# Reading a minibinder's interface with a protein tyrosine phosphatase

The target is a protein tyrosine phosphatase from Pseudomonadota: MSDTAPTPDRIHNVLFLCTGNAVRSIMAEALLNHLGKGRFRAYSAGSHPAGAPDPLALALLQRSRIPTEGLRSKSWDEFRGPDAPRFDFVFTVCDQARETCPAWPGQPMTAHWGVPDPAAVQGTDAERALAVAEAFRMLNTRIGIFANLSIAALDRLSLQQHIDDIGDTAAA

The starting design is an 84-residue minibinder: QSESEEEERAKLKKFEKILEELREMLKKFGGGGFDEKSIEEIQKAIREAQELSDKIPDTKEKRKLRKIYYKLLAMFFDYKQAIQ

The predicted pose of the binder on its target:
Amino acid sequence: MSDTAPTPDRIHNVLFLCTGNAVRSIMAEALLNHLGKGRFRAYSAGSHPAGAPDPLALALLQRSRIPTEGLRSKSWDEFRGPDAPRFDFVFTVCDQARETCPAWPGQPMTAHWGVPDPAAVQGTDAERALAVAEAFRMLNTRIGIFANLSIAALDRLSLQQHIDDIGDTAAA
Amino acid sequence: QSESEEEERAKLKKFEKILEELREMLKKFGGGGFDEKSIEEIQKAIREAQELSDKIPDTKEKRKLRKIYYKLLAMFFDYKQAIQ
């Protein structure tokens, strides 16, 4: 156990999961790497990867001056091998990923931060872009709050309650 | 009522007061009074709120205030995003 001394400078590994790993989890990865620089290392994956990040999500990140280099749509199986990072947190951002998510080694803290699927929006390109922007807004708020948590100061039960409460905040 | 309960209630009251102050700052910010110093003042208030929150046990009363706090943070991040 590591409860004998705080480790305030340790980088926490965070995995964001959705089905396609093209929109929601891609934006979440990019947001946390940007907003949590120096404190967090974010990754993303999908159960049924789409093959590439969505161009609307990439464009929005770029307009927001958030780095997009290295973002890939990939299977969560890439993170189940012996060389994969050990995750401190695993967040699901779609309902299907929550239902089918495998167990991860090291007993990461988990929470469901569901976001409506922009790809399910039927309509014009402008309406779809608006849906992507709304998903971005929800993730930006949650990740902004999360990145400011005093992780080392909170015990595990309190921290779990904090991240569950964060998930409820942007749902409205 | 124990000494621990009285101390907890005092911290909760202080936390609530800080949240009321933060709400007033955000009302001015959202009303078009934006400048860089306003952002710094709001961020300072957020740090103070977070530090105090970390010292309060997670009772039902504390979680109620924390949900208010997170809604205020959501307002702040929405306002910051709209400016960028």
């Amino acid at each position: 156990m590591s409860d004998t001394a705080p480790t305030p400078d340790r980088i926490h590994n965070v995995l964001f999961l959705c089905t396609g790993n093209a929109v929601r989890s891609i934006m979440a990865e990019a947001l946390l790497n940007h907003l949590g620089k120096g404190r967090f290392r974010a990754y993303s994956a999908g159960s049924h990867p789409a093959g590439a990040p969505d161009p609307l999500a990439l464009a929005l990140l770029q307009r927001s001056r958030i780095p997009t280099e290295g973002l890939r749509s990939k299977s969560w199986d890439e993170f189940r091998g012996p060389d994969a990072p050990r995750f401190d947190f695993v967040f699901t951002v779609c309902d299907q990923a929550r239902e089918t998510c495998p167990a991860w080694p090291g007993q990461p803290m988990t929470a469901h931060w569901g976001v409506p699927d922009p790809a399910a929006v039927q309509g014009t390109d402008a309406e779809r872009a608006l849906a992507v922007a709304e998903a971005f807004r929800m993730l930006n708020t949650r990740i902004g709050i999360f990145a400011n948590l005093s992780i080392a100061a909170l015990d595990r039960l309190s921290l779990q309650q904090h991240i569950d409460d964060i998930g409820d905040t942007a749902a409205a | 009522q124990s000494e621990s309960e009285e101390e907890e209630r005092a911290k909760l009251k202080k936390f609530e007061k800080i949240l009321e102050e933060l709400r007033e700052m955000l009302k001015k910010f959202g009303g078009g009074g934006f400048d860089e110093k306003s952002i710094e003042e709001i961020q300072k208030a957020i740090r103070e709120a977070q530090e105090l929150s970390d010292k309060i046990p997670d009772t039902k009363e504390k979680r109620k205030l924390r949900k208010i706090y997170y809604k205020l943070l959501a307002m702040f991040f929405d306002y910051k995003q709209a400016i960028q």

The binder lies against a mostly helical patch, chiefly through its third helix. There, Arg63 and Arg66 form salt bridges with the target's Asp165, while Tyr70, Leu73 and Phe77 gather around the target's Ile145. Further along, Asp78 pairs with the target's Arg137, and Gln81 rests against its Phe136. Elsewhere, the binder's Asp54 and Asp58 hydrogen-bond to the target's Ser150 and Ser158, respectively.

Every structure and outcome here comes from computation, not experiment. Each candidate carries swaps in the binder and is compared with the parent, the best design so far.

## 1. Gln84→Asn

Gln84, the binder's last residue, only grazes the target's Ser64. Does Gln84→Asn make the binder less effective?

No, it is predicted to be about equally effective, and the parent stays. The shorter amide makes no lasting contact, but there was probably little to lose.

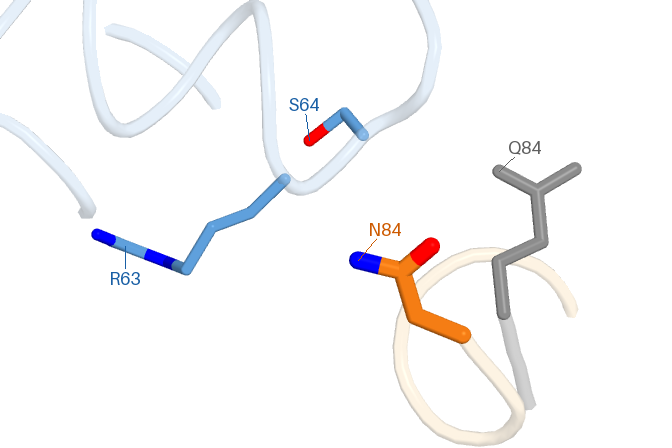
Gln84→Asn near the target's Arg63 and Ser64, with the old side chain gray, the new one orange and target residues blue. Only one of the repeated predictions is pictured each time, with dashes for its possible hydrogen bonds; the text follows the consensus of the predictions, so the two can differ.

## 2. Asp58→Gln and Lys67→Glu

Asp58, in a loop, hydrogen-bonds to the target's Ser158, and Lys67, in helix 3, brushes the target's Asp165. Do Asp58→Gln and Lys67→Glu leave binding unchanged?

No, predicted binding goes down, and the candidate cannot be placed reliably. Glu67 may repel Asp165, or the serine bond may suffer; the two swaps cannot be judged separately.

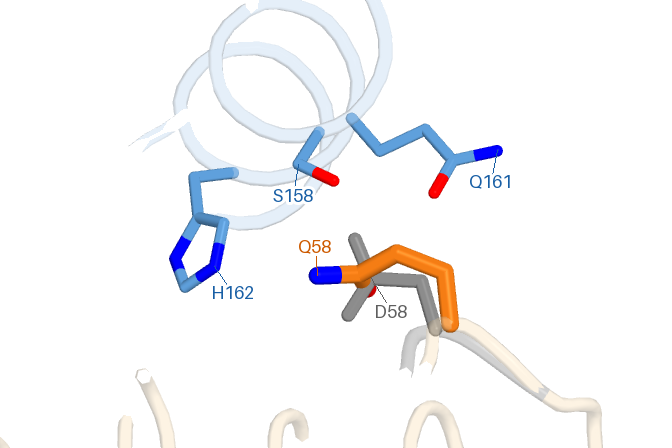
Asp58→Gln, laid onto the parent's pose, beside the target's Ser158, Gln161 and His162.

## 3. Leu73→Phe and Gln84→Asn

Leu73 nestles against the target's Ile145, while Gln84 skims its Ser64. Does a candidate with Leu73→Phe and Gln84→Asn lose affinity?

Yes, affinity is predicted to fall, and the pose is uncertain. Since Asn84 alone changed little, suspicion falls on the bulkier phenylalanine.

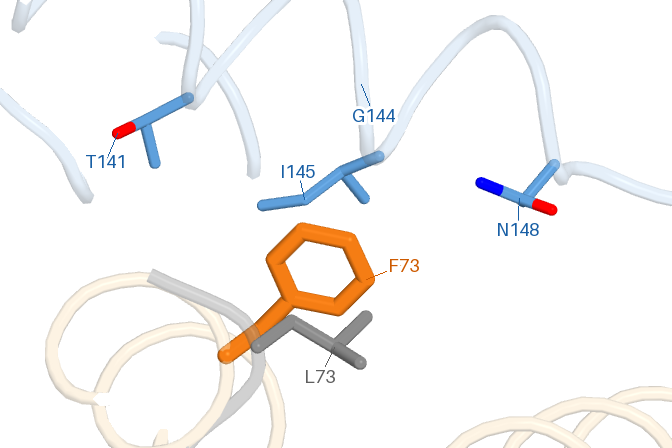
Leu73→Phe among the target's Thr141, Gly144, Ile145 and Asn148.

## 4. Arg66→Lys

Arg66 lies against the target's His162, hydrogen-bonds to it and forms a salt bridge with Asp165. True or false: Arg66→Lys strengthens binding?

False; predicted binding gets much weaker, with no dependable pose. Lysine keeps the charge but lacks arginine's flat, branched guanidinium group, which probably lets one side chain serve both partners.

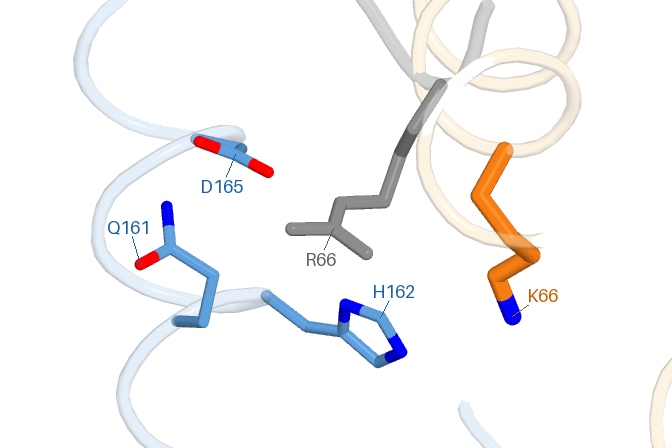
Arg66→Lys facing the target's Gln161, His162 and Asp165.

## 5. Arg63→Glu and Lys71→Met

The binder's Arg63 pairs with the target's Asp165, whereas Lys71 has no regular partner. Which way does affinity move with Arg63→Glu and Lys71→Met?

Downward, in the prediction, and no clear placement emerges. Putting an acid near Asp165 is a plausible cause, though Met71 could contribute.

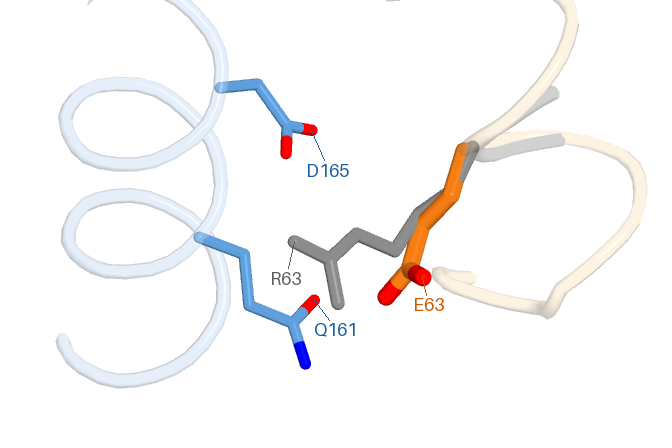
Arg63→Glu, overlaid on the parent's pose, near the target's Gln161 and Asp165.

## 6. Arg63→Ile

Here the arginine bridging to the target's Asp165 changes alone. Does Arg63→Ile make the binder less effective?

Yes, it is predicted to be less effective, and its position is unresolved. Isoleucine cannot form a salt bridge, which may matter in this parent.

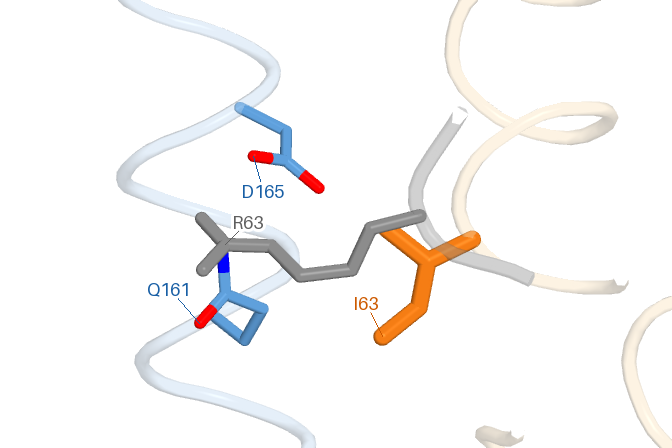
Arg63→Ile beside the target's Gln161 and Asp165.

## 7. Leu73→Phe

Now the leucine against the target's Ile145 is the only residue replaced. Does Leu73→Phe leave binding unchanged?

No, computed binding declines, again without a trustworthy pose. Phenylalanine therefore suffices for a loss like that of candidate 3. It is hydrophobic too, so the likely trouble is the shape of its broad ring.

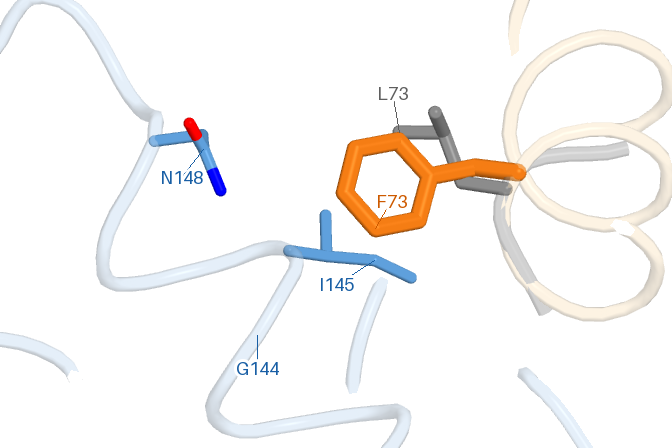
Leu73→Phe next to the target's Gly144, Ile145 and Asn148.

## 8. Tyr70→Trp

Tyr70 presses against the target's Ile145, Asp165 and Ile166 and hydrogen-bonds to His162. Does the Tyr70→Trp candidate lose affinity?

Yes, the predicted loss is large, and no convincing complex forms. Tryptophan is larger and lacks the hydroxyl, so it may spoil both the fit and the hydrogen bond.

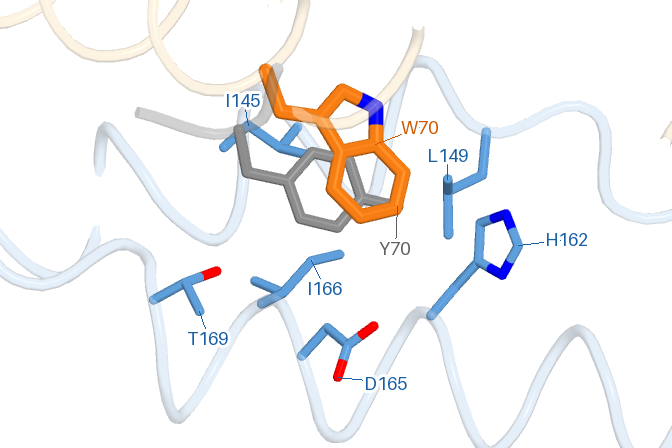
Tyr70→Trp amid the target's Ile145, Leu149, His162, Asp165, Ile166 and Thr169.

## 9. Arg66→Lys and Lys67→Ile

Arg66 engages the target's His162 and Asp165, and Lys67 lightly touches that same aspartate. True or false: Arg66→Lys with Lys67→Ile strengthens binding?

False; modelled binding weakens, and the pose remains doubtful. The drop is smaller than with Lys66 alone, for no evident structural reason, but Ile67 does not make up for the missing arginine.

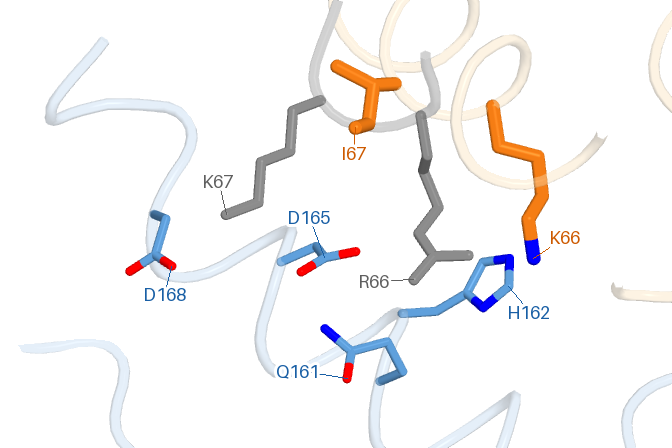
Arg66→Lys and Lys67→Ile near the target's Gln161, His162, Asp165 and Asp168.

## 10. Gln50→Asn and Asp54→Ala

In helix 2, Gln50 skims the target's Asn148, Leu149 and Ser150, and Asp54 hydrogen-bonds to Ser150. Which way does affinity move with Gln50→Asn and Asp54→Ala?

Upward, by prediction, and this candidate becomes the parent. Asn50 hydrogen-bonds to the backbone of the target's Asn148, while Ala54 gives up the serine bond and settles against Leu154. A shorter amide and a small nonpolar group may fit this stretch more closely, though neither can be credited alone.

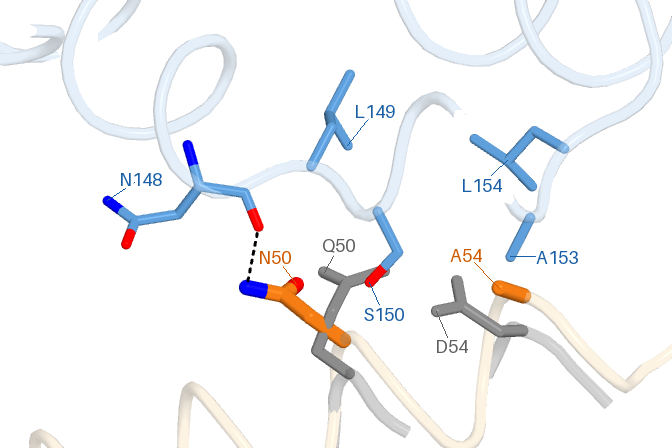
Gln50→Asn and Asp54→Ala along the target's Asn148, Leu149, Ser150, Ala153 and Leu154.

## 11. Arg63→Asn

In the new parent, Arg63 both leans on the target's Asp165 and forms a salt bridge with it. Does Arg63→Asn make the binder less effective?

Yes, far less effective in the model. Asn63 merely grazes the target's Gln161, and the binder's Arg66 loses its hydrogen bond to His162. That disturbance nearby may be part of the cost.

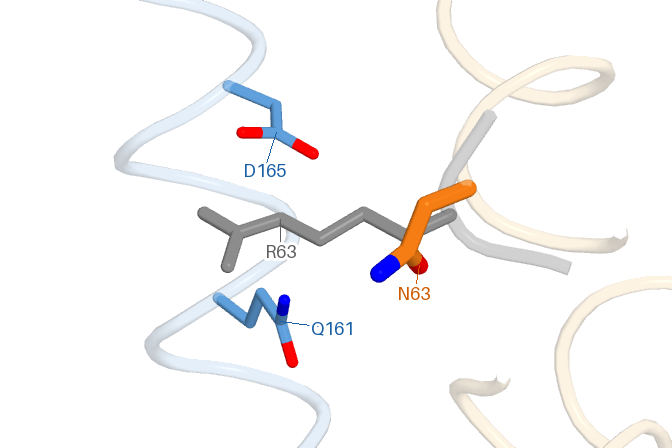
Arg63→Asn near the target's Gln161 and Asp165.

## 12. Arg63→Val

The same arginine, paired with the target's Asp165, is replaced again. Does Arg63→Val leave binding unchanged?

Yes, predicted binding is about the same, and the parent stays. Val63 hardly reaches Asp165, but the binder's Asp58 regains its hydrogen bond to the target's Ser158, perhaps compensating. The salt bridge thus seems dispensable here. The contacts do not fully explain why valine is tolerated when asparagine, and isoleucine in the earlier parent, are not.

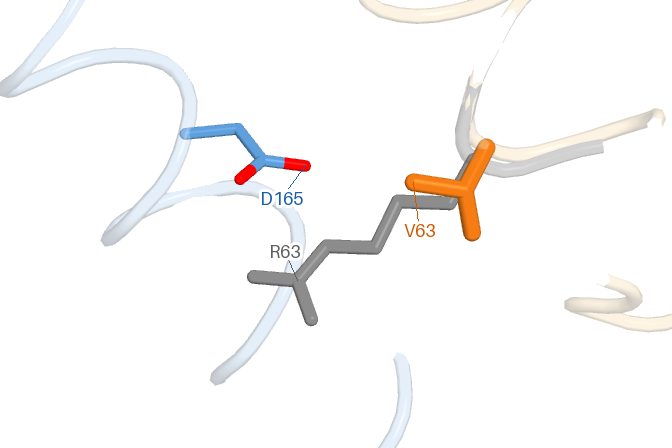
Arg63→Val beside the target's Asp165.

## 13. Ser53→Pro and Tyr70→Ala

Ser53, in helix 2, brushes the target's His162. Tyr70 hydrogen-bonds to that histidine and lies against Ile145, Asp165 and Ile166. Does a candidate with Ser53→Pro and Tyr70→Ala lose affinity?

Yes, predicted affinity drops sharply, with no reliable placement. Proline can disrupt a helix, and alanine removes a central ring, so either or both could be responsible.

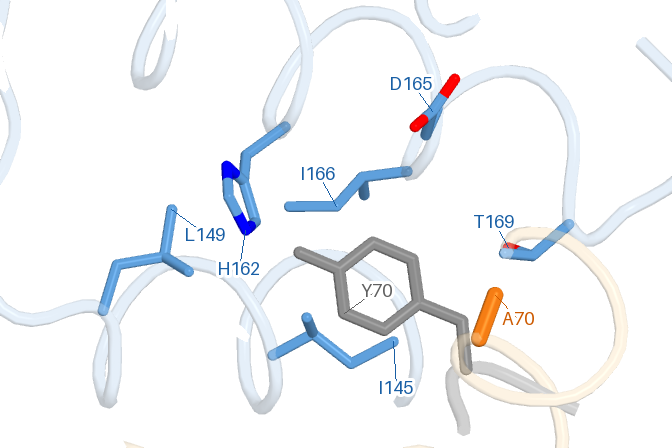
Tyr70→Ala amid the target's Ile145, Leu149, His162, Asp165, Ile166 and Thr169.

## 14. Leu73→Ile

Leu73 still sits against the target's Ile145. True or false: Leu73→Ile strengthens binding?

False; binding is predicted to weaken. Ile73 keeps the contact with Ile145, so the contacts alone do not explain the loss. Isoleucine branches closer to the backbone, which may suit the helix or the available space less well.

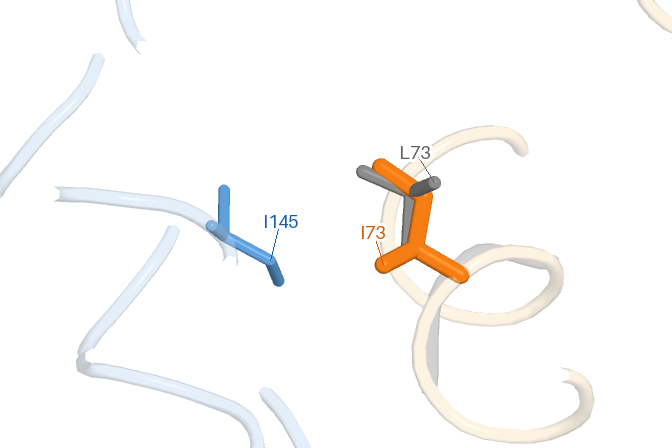
Leu73→Ile against the target's Ile145.

## 15. Gln81→Leu

Gln81, near the end of helix 3, rests against the target's Phe136. Which way does affinity move with Gln81→Leu?

Strongly upward in the prediction, making this candidate the parent. Leu81 lies against the target's Arg137 and Asn140 instead. Both are polar at their tips, but their carbon stems offer surface that leucine can plausibly cover without burying an amide of its own.

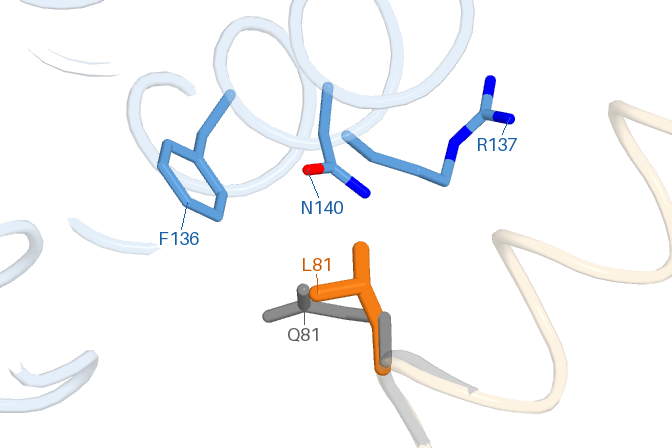
Gln81→Leu beside the target's Phe136, Arg137 and Asn140.

## 16. Arg66→Gln and Leu81→Asn

Arg66 holds the target's His162 and Asp165, while Leu81 covers its Arg137 and Asn140. Do Arg66→Gln and Leu81→Asn make the binder less effective?

Yes, much less effective, as computed. Gln66 still leans on His162 but makes neither the hydrogen bond nor the salt bridge, and Asn81 only skims Phe136, Arg137 and Asn140. The binder's Phe77 gains contact with the target's Ile145, evidently not enough to compensate. Both swaps probably contribute, in unknown shares.

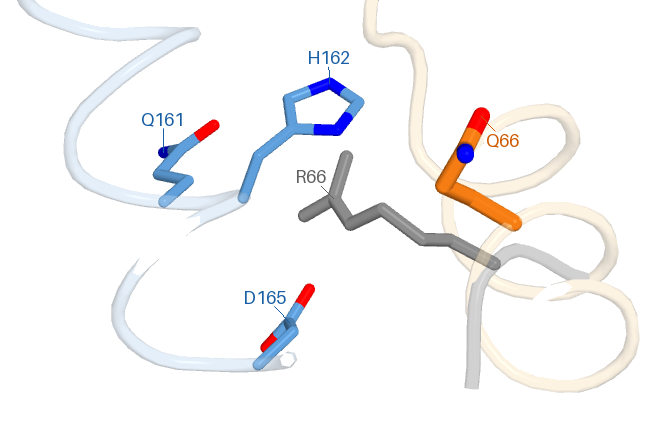
Arg66→Gln facing the target's Gln161, His162 and Asp165.

## 17. Leu73→Asp

Leu73 makes its nonpolar contact with the target's Ile145 in this parent too. Does Leu73→Asp leave binding unchanged?

No, predicted binding falls steeply, and no credible pose is found. Burying a carboxylate against a hydrocarbon side chain is likely to be costly. With phenylalanine and isoleucine also falling short, this position seems to need both nonpolar character and leucine's shape.

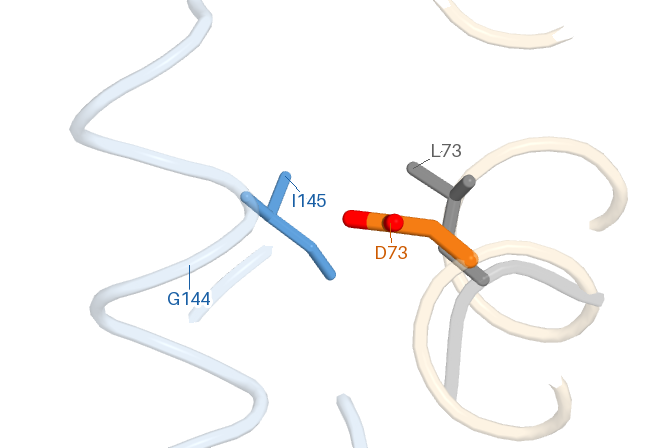
Leu73→Asp, laid onto the parent's pose, near the target's Gly144 and Ile145.

## What the target wants

The best design is candidate 15, which carries Gln50→Asn, Asp54→Ala and Gln81→Leu: QSESEEEERAKLKKFEKILEELREMLKKFGGGGFDEKSIEEIQKAIREANELSAKIPDTKEKRKLRKIYYKLLAMFFDYKLAIQ

It is predicted to bind far better than the start, and its interface is modelled with confidence.

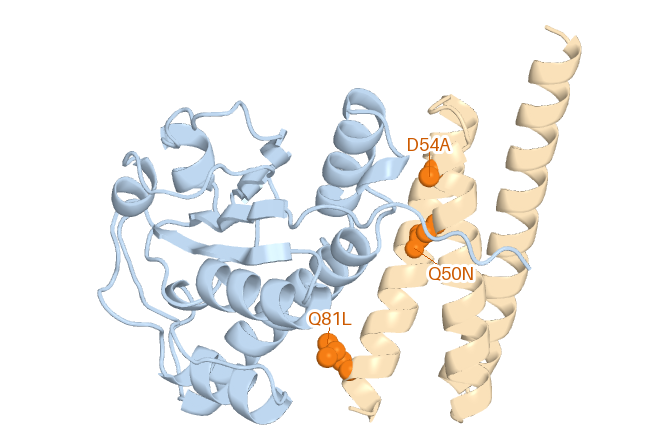
The whole final complex, with the target pale blue, the binder pale orange and side chains that differ from the start as orange spheres.

The predictions favor an interface built on helix 3. Its Arg66 serves the target's His162 and Asp165, Tyr70 combines ring contacts with a hydrogen bond to His162, and Leu73 fits against Ile145. Phe77, against the target's Thr141 and Gly144, and Asp78, paired with Arg137, extend the interface, though neither is tested by a swap.

Around that core, the predictions favor nonpolar leucine at binder position 81, over the target's Arg137 and Asn140. They also favor Asn50 and Ala54 as a pair, meeting the target's Asn148 backbone and Leu154. Position 84 accepts either amide, and position 63 can take valine once that pair is present, but fares poorly with asparagine.

The predictions argue against a charge at position 73 and, less conclusively, against acids near the target's Asp165. They also warn against seemingly conservative swaps in the core: lysine at 66, tryptophan at 70, and isoleucine or phenylalanine at 73.